# Fitting an antibody to a charged loop on a UPF0235 protein

A lysine, long and positively charged, sits in a surface loop of the bacterial UPF0235 protein A2359_04885. That loop and its neighbouring strands form the site for our binder, an antibody Fv. Every structure and outcome here is a computational prediction, and none comes from an assay.

Target sequence: MRIYVRVTPRAGKNEVLKISEGEYKVKVTAPPERGRANEKVIELLACHFEVPKSLVKIIAGKTARVKIIDVG

Starting design: VH: QVQLQQSGAELVRPGASVTLSCKASGYTFTYLDIHWVKQTPVHGLEWIGTIFPGDGDTAYNQKFKGKAILTAGKSSSTAYMELRSLTSEDSAVYYCTGQLLDLIYWGQGTLVTVSA VL: DVVMTQTPLSLPVSLGDQASISCRSSQSLLDSDGYADLHWYLQKPGQSPNLLIYKVSDRASGVPDRFSGSGSGTDFTLKISRVEAEDLGVYFCSQLGYTPYTFGGGTKLEIK

The predicted pose of the binder on its target:
Amino acid sequence: MRIYVRVTPRAGKNEVLKISEGEYKVKVTAPPERGRANEKVIELLACHFEVPKSLVKIIAGKTARVKIIDVG
Amino acid sequence: QVQLQQSGAELVRPGASVTLSCKASGYTFTYLDIHWVKQTPVHGLEWIGTIFPGDGDTAYNQKFKGKAILTAGKSSSTAYMELRSLTSEDSAVYYCTGQLLDLIYWGQGTLVTVSA
Amino acid sequence: DVVMTQTPLSLPVSLGDQASISCRSSQSLLDSDGYADLHWYLQKPGQSPNLLIYKVSDRASGVPDRFSGSGSGTDFTLKISRVEAEDLGVYFCSQLGYTPYTFGGGTKLEIK
Repeated sequence: MRIYVRVTPRAGKNEVLKISEGEYKVKVTAPPERGRANEKVIELLACHFEVPKSLVKIIAGKTARVKIIDVG
Repeated sequence: QVQLQQSGAELVRPGASVTLSCKASGYTFTYLDIHWVKQTPVHGLEWIGTIFPGDGDTAYNQKFKGKAILTAGKSSSTAYMELRSLTSEDSAVYYCTGQLLDLIYWGQGTLVTVSA
Repeated sequence: DVVMTQTPLSLPVSLGDQASISCRSSQSLLDSDGYADLHWYLQKPGQSPNLLIYKVSDRASGVPDRFSGSGSGTDFTLKISRVEAEDLGVYFCSQLGYTPYTFGGGTKLEIK
């Protein structure tokens, strides 16, 4: 499935929040630089959807606050 | 098509401040990252900073901290940049850009001239 | 800061020539997935810059296929297979992988 994800880096804690169907907010404590936040986003979404990390892919917007991500 | 309309040219005196605006249309404003870029003949293109209208967060080039202040009005779909304590080195064309996922859209630019 | 170095600074051509512009970064732009946030823009005379190529090789909407981008790591190239009059102007590369975001110094494509 394909979802929009708004990522907040340098947050106080890691969390995944469903906003609406197909739309999520992900907070990560990691900084945005060097793909650190993106790595944590993949990890958190994989855990949330109970899938392997290899099935979570950022398909657009790697350097944007709002991303498109495939899960599964 | 994201479109960015910037405010008109400014002629200002040293020591003053100026606020430039950038109105976005053609897509949901809160999904855009708004970057500000300075262009001069001497230094070329320089990134000033970014505002993320969806959460109000900002990121600045350290070179421009204290010089530039970025804000946004969600209801007006408009980003703002205040330039403070102007000097002749602030004379430039200033662009806003809208980043939507991997695509980048440019405003038409605003000329700021600082003259005594 | 990641320094972006473009060569040449000026590129005189005849219409119909092939043109090649180089952009080199002071450190690798590759992420763990093999993607690089390396972009190319064209600023035509009297206009703002416009996105030409994103993510090294993807053409923006409406960009003709005579434009192609390639490269990896630190070395990136923009090629124009047959230069037309509408291609004249200043070409910039940029990187968005590391803050501060940085631009190349520009390459002016002009008629001999």

Numbering is sequential along each chain. Binder residues are marked heavy or light, and all others are the target's. Each round mutates the incumbent, the best design so far.

## Round 1: phenylalanine in place of heavy Gln99, lysine in place of light Thr99

Q: Would this variant bind better or worse than the incumbent?

A: Far worse, by prediction. Heavy Gln99 in CDR-H3 hydrogen-bonds to Thr63, and light Thr99 in CDR-L3 to Glu33. Phenylalanine has no polar group to offer Thr63, but the variant cannot be placed reliably, so the cause stays uncertain.

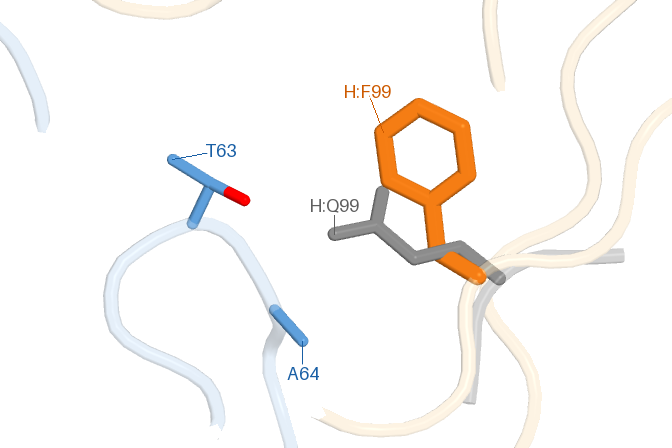
Phenylalanine in place of heavy Gln99 near Thr63 and Ala64, with the old side chain gray, the new orange and target residues blue. Only one of the repeated predictions is pictured each time, with dashes for its possible hydrogen bonds; a bond that most other predictions lack is treated as absent in the text.

## Round 2: alanine in place of heavy Gln99, threonine in place of light Ala36, aspartate in place of light Leu96

Q: What's the verdict on these mutations?

A: Unfavourable, with much weaker predicted binding. In the incumbent, light Ala36 in CDR-L1 has no lasting contact, and light Leu96 in CDR-L3 grazes Thr63. No dependable pose emerges. Alanine, like phenylalanine, cannot supply the glutamine's hydrogen bond, which may be a shared problem.

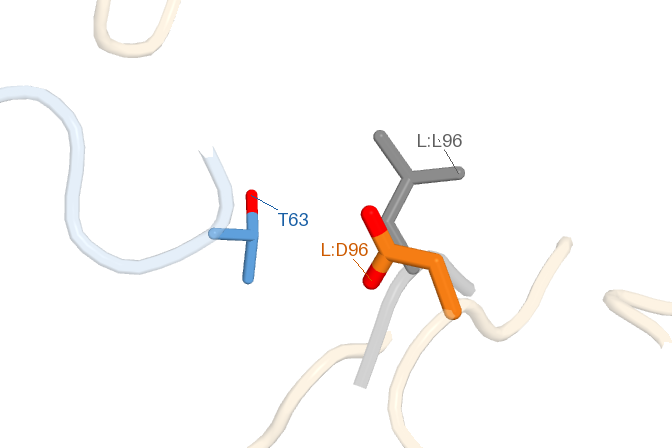
Aspartate in place of light Leu96, near Thr63.

## Round 3: tyrosine in place of heavy Gly54, asparagine in place of light Tyr98

Q: Does this pair make a better binder?

A: Yes, the prediction says it does. Heavy Gly54 in CDR-H2 hardly reaches Arg6, whereas tyrosine packs against it, and aromatic rings suit arginine's flat charged group. In CDR-L3, asparagine gives up most of the old ring's contact with Arg34. The new packing plausibly outweighs that loss, and both mutations enter the incumbent.

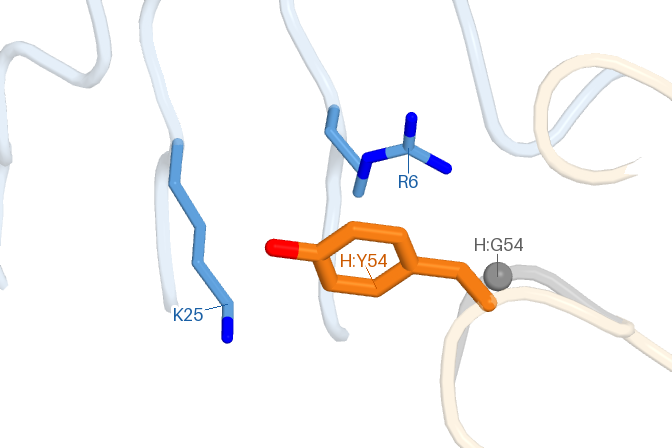
Tyrosine in place of heavy Gly54, with Arg6 and Lys25.

## Round 4: glutamine in place of heavy Asp33, asparagine in place of light Leu96

Q: Better or worse, if we order this one?

A: Worse; predicted binding drops sharply. Heavy Asp33 in CDR-H1 lies against Ala64 and Arg65 and hydrogen-bonds to the Arg65 backbone, while light Leu96 only brushes Thr63. Longer, neutral glutamine may fit that backbone poorly, though the variant's pose is too uncertain to tell.

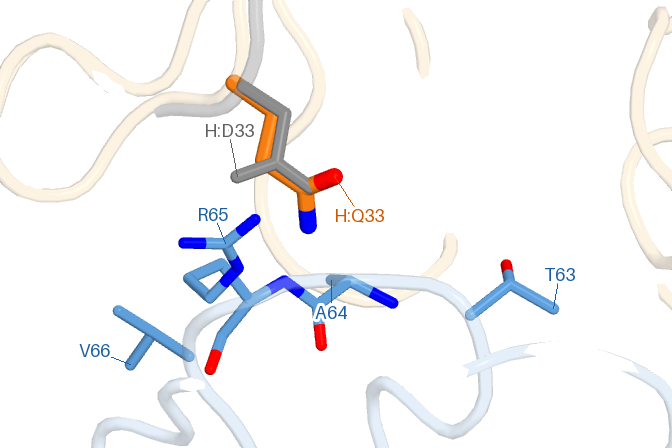
Glutamine in place of heavy Asp33, overlaid on the earlier pose beside Ala64 and Arg65.

## Round 5: aspartate in place of light Tyr35, glutamine in place of light Asp37, asparagine in place of light Leu96

Q: What's the verdict on this light-chain trio?

A: Favourable: modelled binding improves, and all three are carried forward. In CDR-L1, light Tyr35 packs on Lys62, but aspartate answers the lysine's charge with a salt bridge. Light Gln37 packs on Thr63 as its predecessor did. Light Asn96 turns a glancing contact into packing and a hydrogen bond with Thr63, although heavy Tyr31 loses its packing on Tyr4.

The credit cannot be divided. Still, light Asn96 is tolerated here, which points to heavy Gln33 as the likelier trouble in round 4.

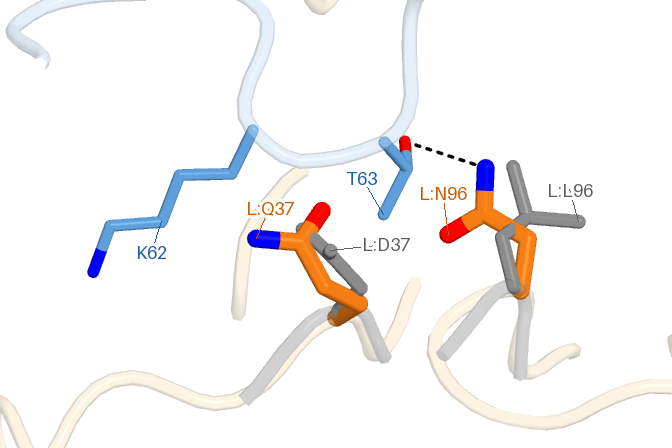
Glutamine in place of light Asp37 and asparagine in place of light Leu96, with Lys62 and Thr63.

## Round 6: phenylalanine in place of both heavy Gln99 and light Thr99

Q: Do these rings improve the binder?

A: No, it is predicted to be much worse. Heavy Phe99 loses the hydrogen bond to Thr63, and light Asn96 lets go of Thr63 too. Heavy Tyr54 also loses a hydrogen bond it makes to Lys25 in the incumbent. Firmer packing at light position 99 on Glu33, and new packing of heavy Tyr31 on Val66, apparently cannot compensate.

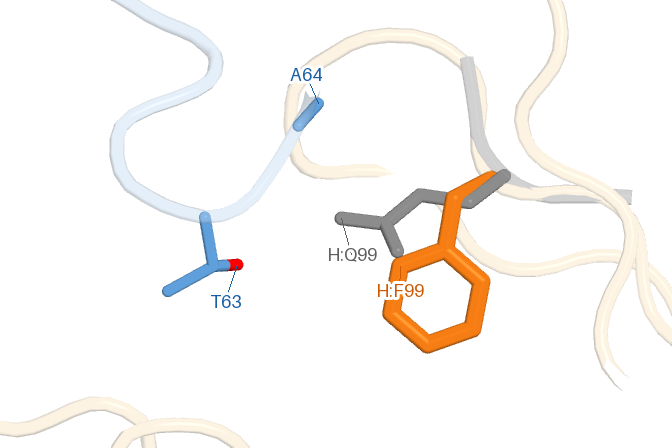
Phenylalanine in place of heavy Gln99, beside Thr63 and Ala64.

## Round 7: isoleucine in place of heavy Tyr27, threonine in place of heavy Asp33, tyrosine in place of light Asn96

Q: Would this variant bind more tightly or more weakly?

A: Far more weakly, as computed. Heavy position 27 in CDR-H1 loses its faint contact with Tyr4. Heavy Thr33 scarcely reaches Ala64 and Arg65, and light Tyr96 only skims Thr63. Both give up hydrogen bonds, suggesting that a hydroxyl is no substitute for a polar group of the right shape and reach.

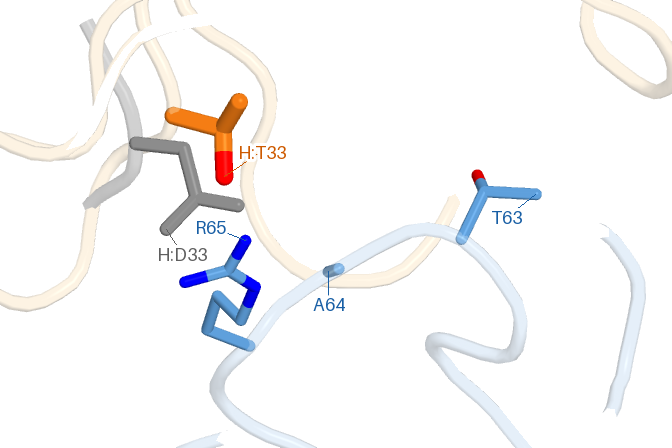
Threonine in place of heavy Asp33, with Thr63, Ala64 and Arg65.

## Round 8: leucine in place of heavy Asp102, methionine in place of light Asp33

Q: How should we judge this pair?

A: Unfavourably, with a steep predicted decline. Heavy Asp102 in CDR-H3 packs on Ala60 and hydrogen-bonds to the Gly61 backbone, while light Asp33 in CDR-L1 forms a salt bridge with Lys62. Hydrophobic side chains can make neither polar bond, which may be why no convincing pose appears.

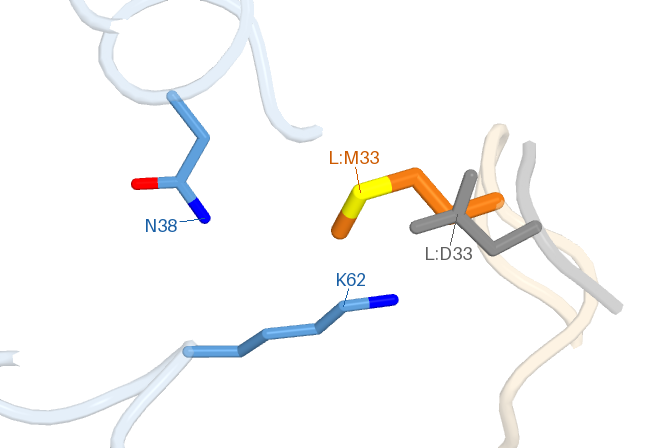
Methionine in place of light Asp33, overlaid on the earlier pose near Asn38 and Lys62.

## Round 9: tyrosine in place of heavy Gln99, methionine in place of heavy Leu101, asparagine in place of heavy Asp102

Q: Does this version of CDR-H3 make a better binder?

A: No, a far worse one in the model. The incumbent's heavy Leu101 packs on Ala60, Gly61, Lys67 and Ile68, between the residues that bond to Thr63 and Gly61. The variant has no trustworthy pose, so we cannot see which of these contacts gives way.

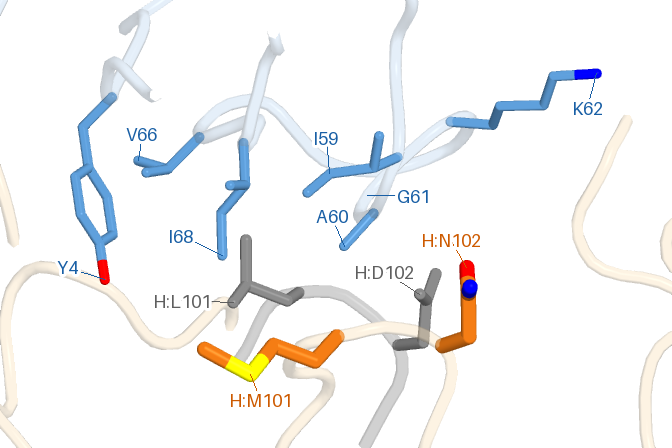
Methionine in place of heavy Leu101 and asparagine in place of heavy Asp102, near Ala60, Gly61 and Ile68.

## Round 10: methionine in place of heavy Leu101, glutamate in place of heavy Asp102, asparagine in place of light Asp31

Q: Is this an order for a stronger binder or a weaker one?

A: Weaker; expected binding falls a long way. Methionine extends the leucine's packing to Tyr4 and Val66, and glutamate keeps the Gly61 bond but leaves Ala60. In CDR-L1, light Asn31 forfeits a salt bridge with Lys62 and merely grazes Arg34. Heavy Tyr54 loses Lys25, while light Ser32 and light Thr99 gain hydrogen bonds to Glu39 and Glu33. Added contacts evidently need not repay those lost.

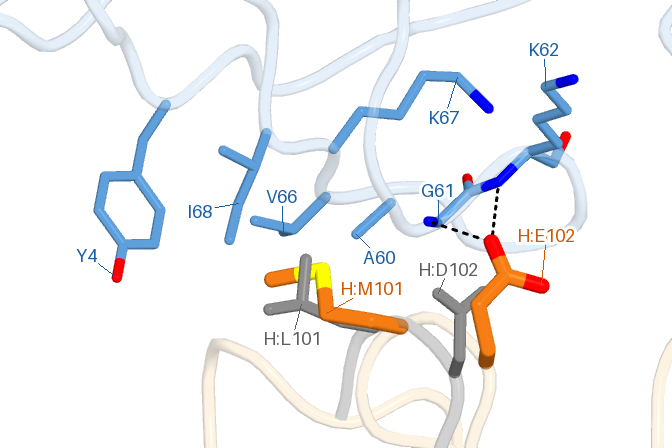
Methionine in place of heavy Leu101 and glutamate in place of heavy Asp102, with Tyr4, Ala60, Gly61 and Val66.

## Round 11: tyrosine in place of heavy Asp33, valine in place of heavy Leu101, arginine in place of light Tyr101

Q: What's the verdict here?

A: Unfavourable, with greatly weakened binding predicted. Heavy Tyr33 still packs on Ala64 and Arg65 but lacks the backbone bond, and the shorter valine misses Lys67. Light Arg101 in CDR-L3 bonds to the backbone of Thr63, which tyrosine only brushed, and heavy Phe52 gains Val66. Yet light Asn96 loses Thr63, so the original polar contacts seem hard to replace.

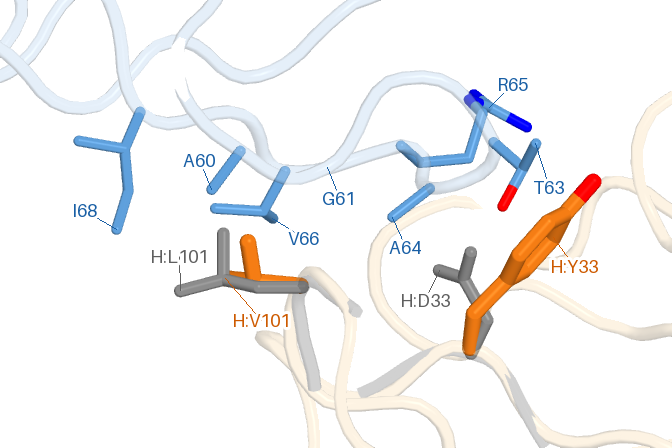
Valine in place of heavy Leu101 and tyrosine in place of heavy Asp33, with Ala60, Ala64, Arg65 and Ile68.

## Round 12: arginine in place of heavy Tyr54, serine in place of light Asp31

Q: Do these mutations help?

A: No, the predicted binder is much worse. Heavy Arg54 still packs on Arg6, but brings like charges together and drops the Lys25 bond. Light Ser31 abandons Lys62. Both changes plausibly hurt on this positive surface, despite heavy Asp55 gaining a salt bridge with Arg65.

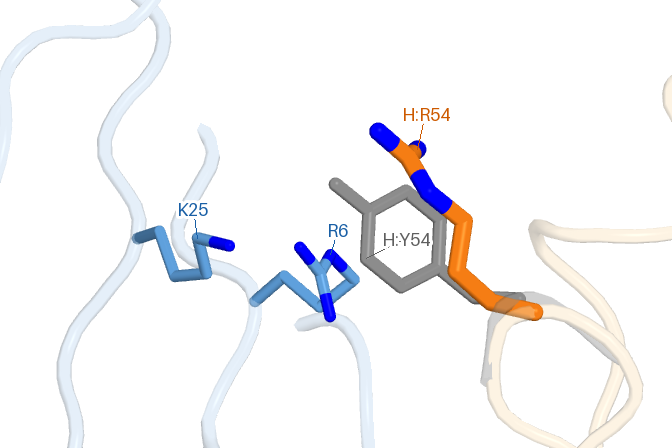
Arginine in place of heavy Tyr54, with Arg6 and Lys25.

## Round 13: glutamine in place of heavy Phe52, tyrosine in place of light Lys55

Q: Would we be ordering something better or worse?

A: Worse, by a wide predicted margin. Glutamine in CDR-H2 packs on Arg65 as phenylalanine did, and light position 55 in CDR-L2 trades a faint contact with Ile59 for faint ones with Lys62 and Thr63. Heavy Tyr31 regains Tyr4, and heavy Tyr54 loses Lys25. These shifts hardly explain so large a fall, though Arg65 may prefer an aromatic partner.

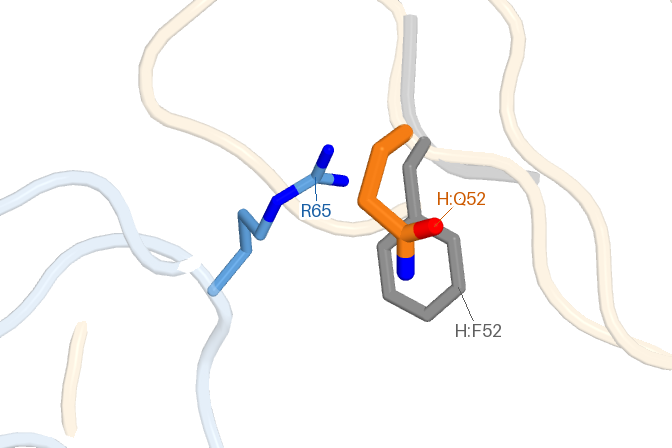
Glutamine in place of heavy Phe52, beside Arg65.

## Round 14: tryptophan in place of heavy Tyr31, isoleucine in place of heavy Leu101

Q: What's the verdict on this pair?

A: Favourable: computed binding improves, and the pair joins the incumbent. In CDR-H1, tryptophan exchanges the tyrosine's hydrogen bond to Glu23 for packing on Tyr4 and Val66. Isoleucine keeps Ala60, Gly61 and Ile68, and reaches Tyr4 instead of Lys67. Heavy Asp55 gains a salt bridge with Arg65. Together the mutations probably cover the hydrophobic strand surface better while sparing the polar contacts to the loop.

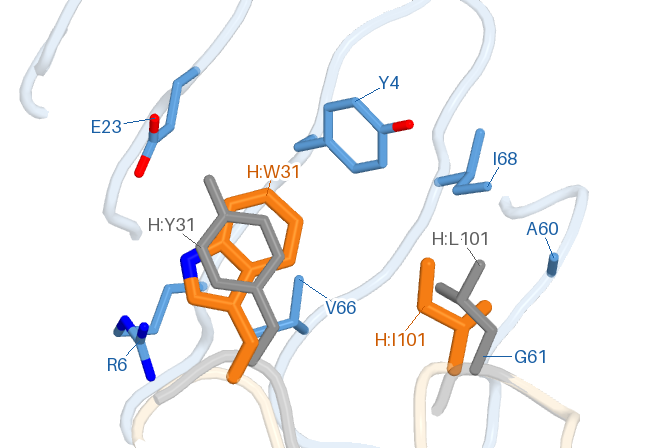
Isoleucine in place of heavy Leu101 and tryptophan in place of heavy Tyr31, with Tyr4, Glu23, Val66 and Ile68.

## Round 15: phenylalanine in place of heavy Asp33, alanine in place of light Asp31

Q: Does this variant make a better binder?

A: No, a much poorer one is predicted. Phenylalanine cannot take over the bond to the Arg65 backbone, nor alanine the salt bridge with Lys62. With no credible pose, either loss could be responsible.

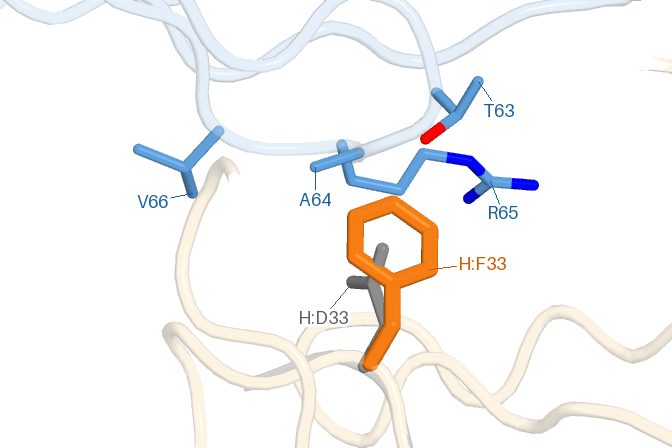
Phenylalanine in place of heavy Asp33, overlaid on the earlier pose beside Ala64 and Arg65.

## What this target wants

The best design combines rounds 3, 5 and 14. It has a confidently modelled interface and is predicted to bind far better than the start.

Final design: VH: QVQLQQSGAELVRPGASVTLSCKASGYTFTWLDIHWVKQTPVHGLEWIGTIFPYDGDTAYNQKFKGKAILTAGKSSSTAYMELRSLTSEDSAVYYCTGQLIDLIYWGQGTLVTVSA VL: DVVMTQTPLSLPVSLGDQASISCRSSQSLLDSDGDAQLHWYLQKPGQSPNLLIYKVSDRASGVPDRFSGSGSGTDFTLKISRVEAEDLGVYFCSQNGNTPYTFGGGTKLEIK

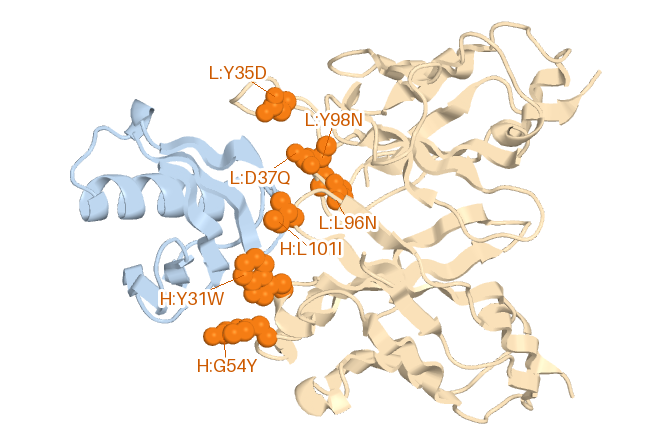
The final complex, with the target pale blue, the binder pale orange and side chains that differ from the start as orange spheres.

The predictions favour acidic partners for the loop's positive charges: aspartates at light 31, 33 and 35 for Lys62, and at heavy 55 and 57 for Arg65. Thr63 is suited by the amides of heavy Gln99, light Gln37 and light Asn96. Heavy Asp33 and heavy Asp102 hold the backbone at Arg65 and Gly61, and heavy Thr30 makes a backbone bond with Arg6.

Around this polar core, they favour rings against the arginines, heavy Phe52 on Arg65 and heavy Tyr54 on Arg6. Heavy Trp31 and heavy Ile101 cover the hydrophobic patch of Tyr4, Ala60, Val66 and Ile68.

They argue against positive charge beside Arg6, removing acids near Lys62, and replacing heavy Gln99, heavy Asp33 or heavy Asp102. Since every round changes several residues, these preferences are inferred from recurring patterns.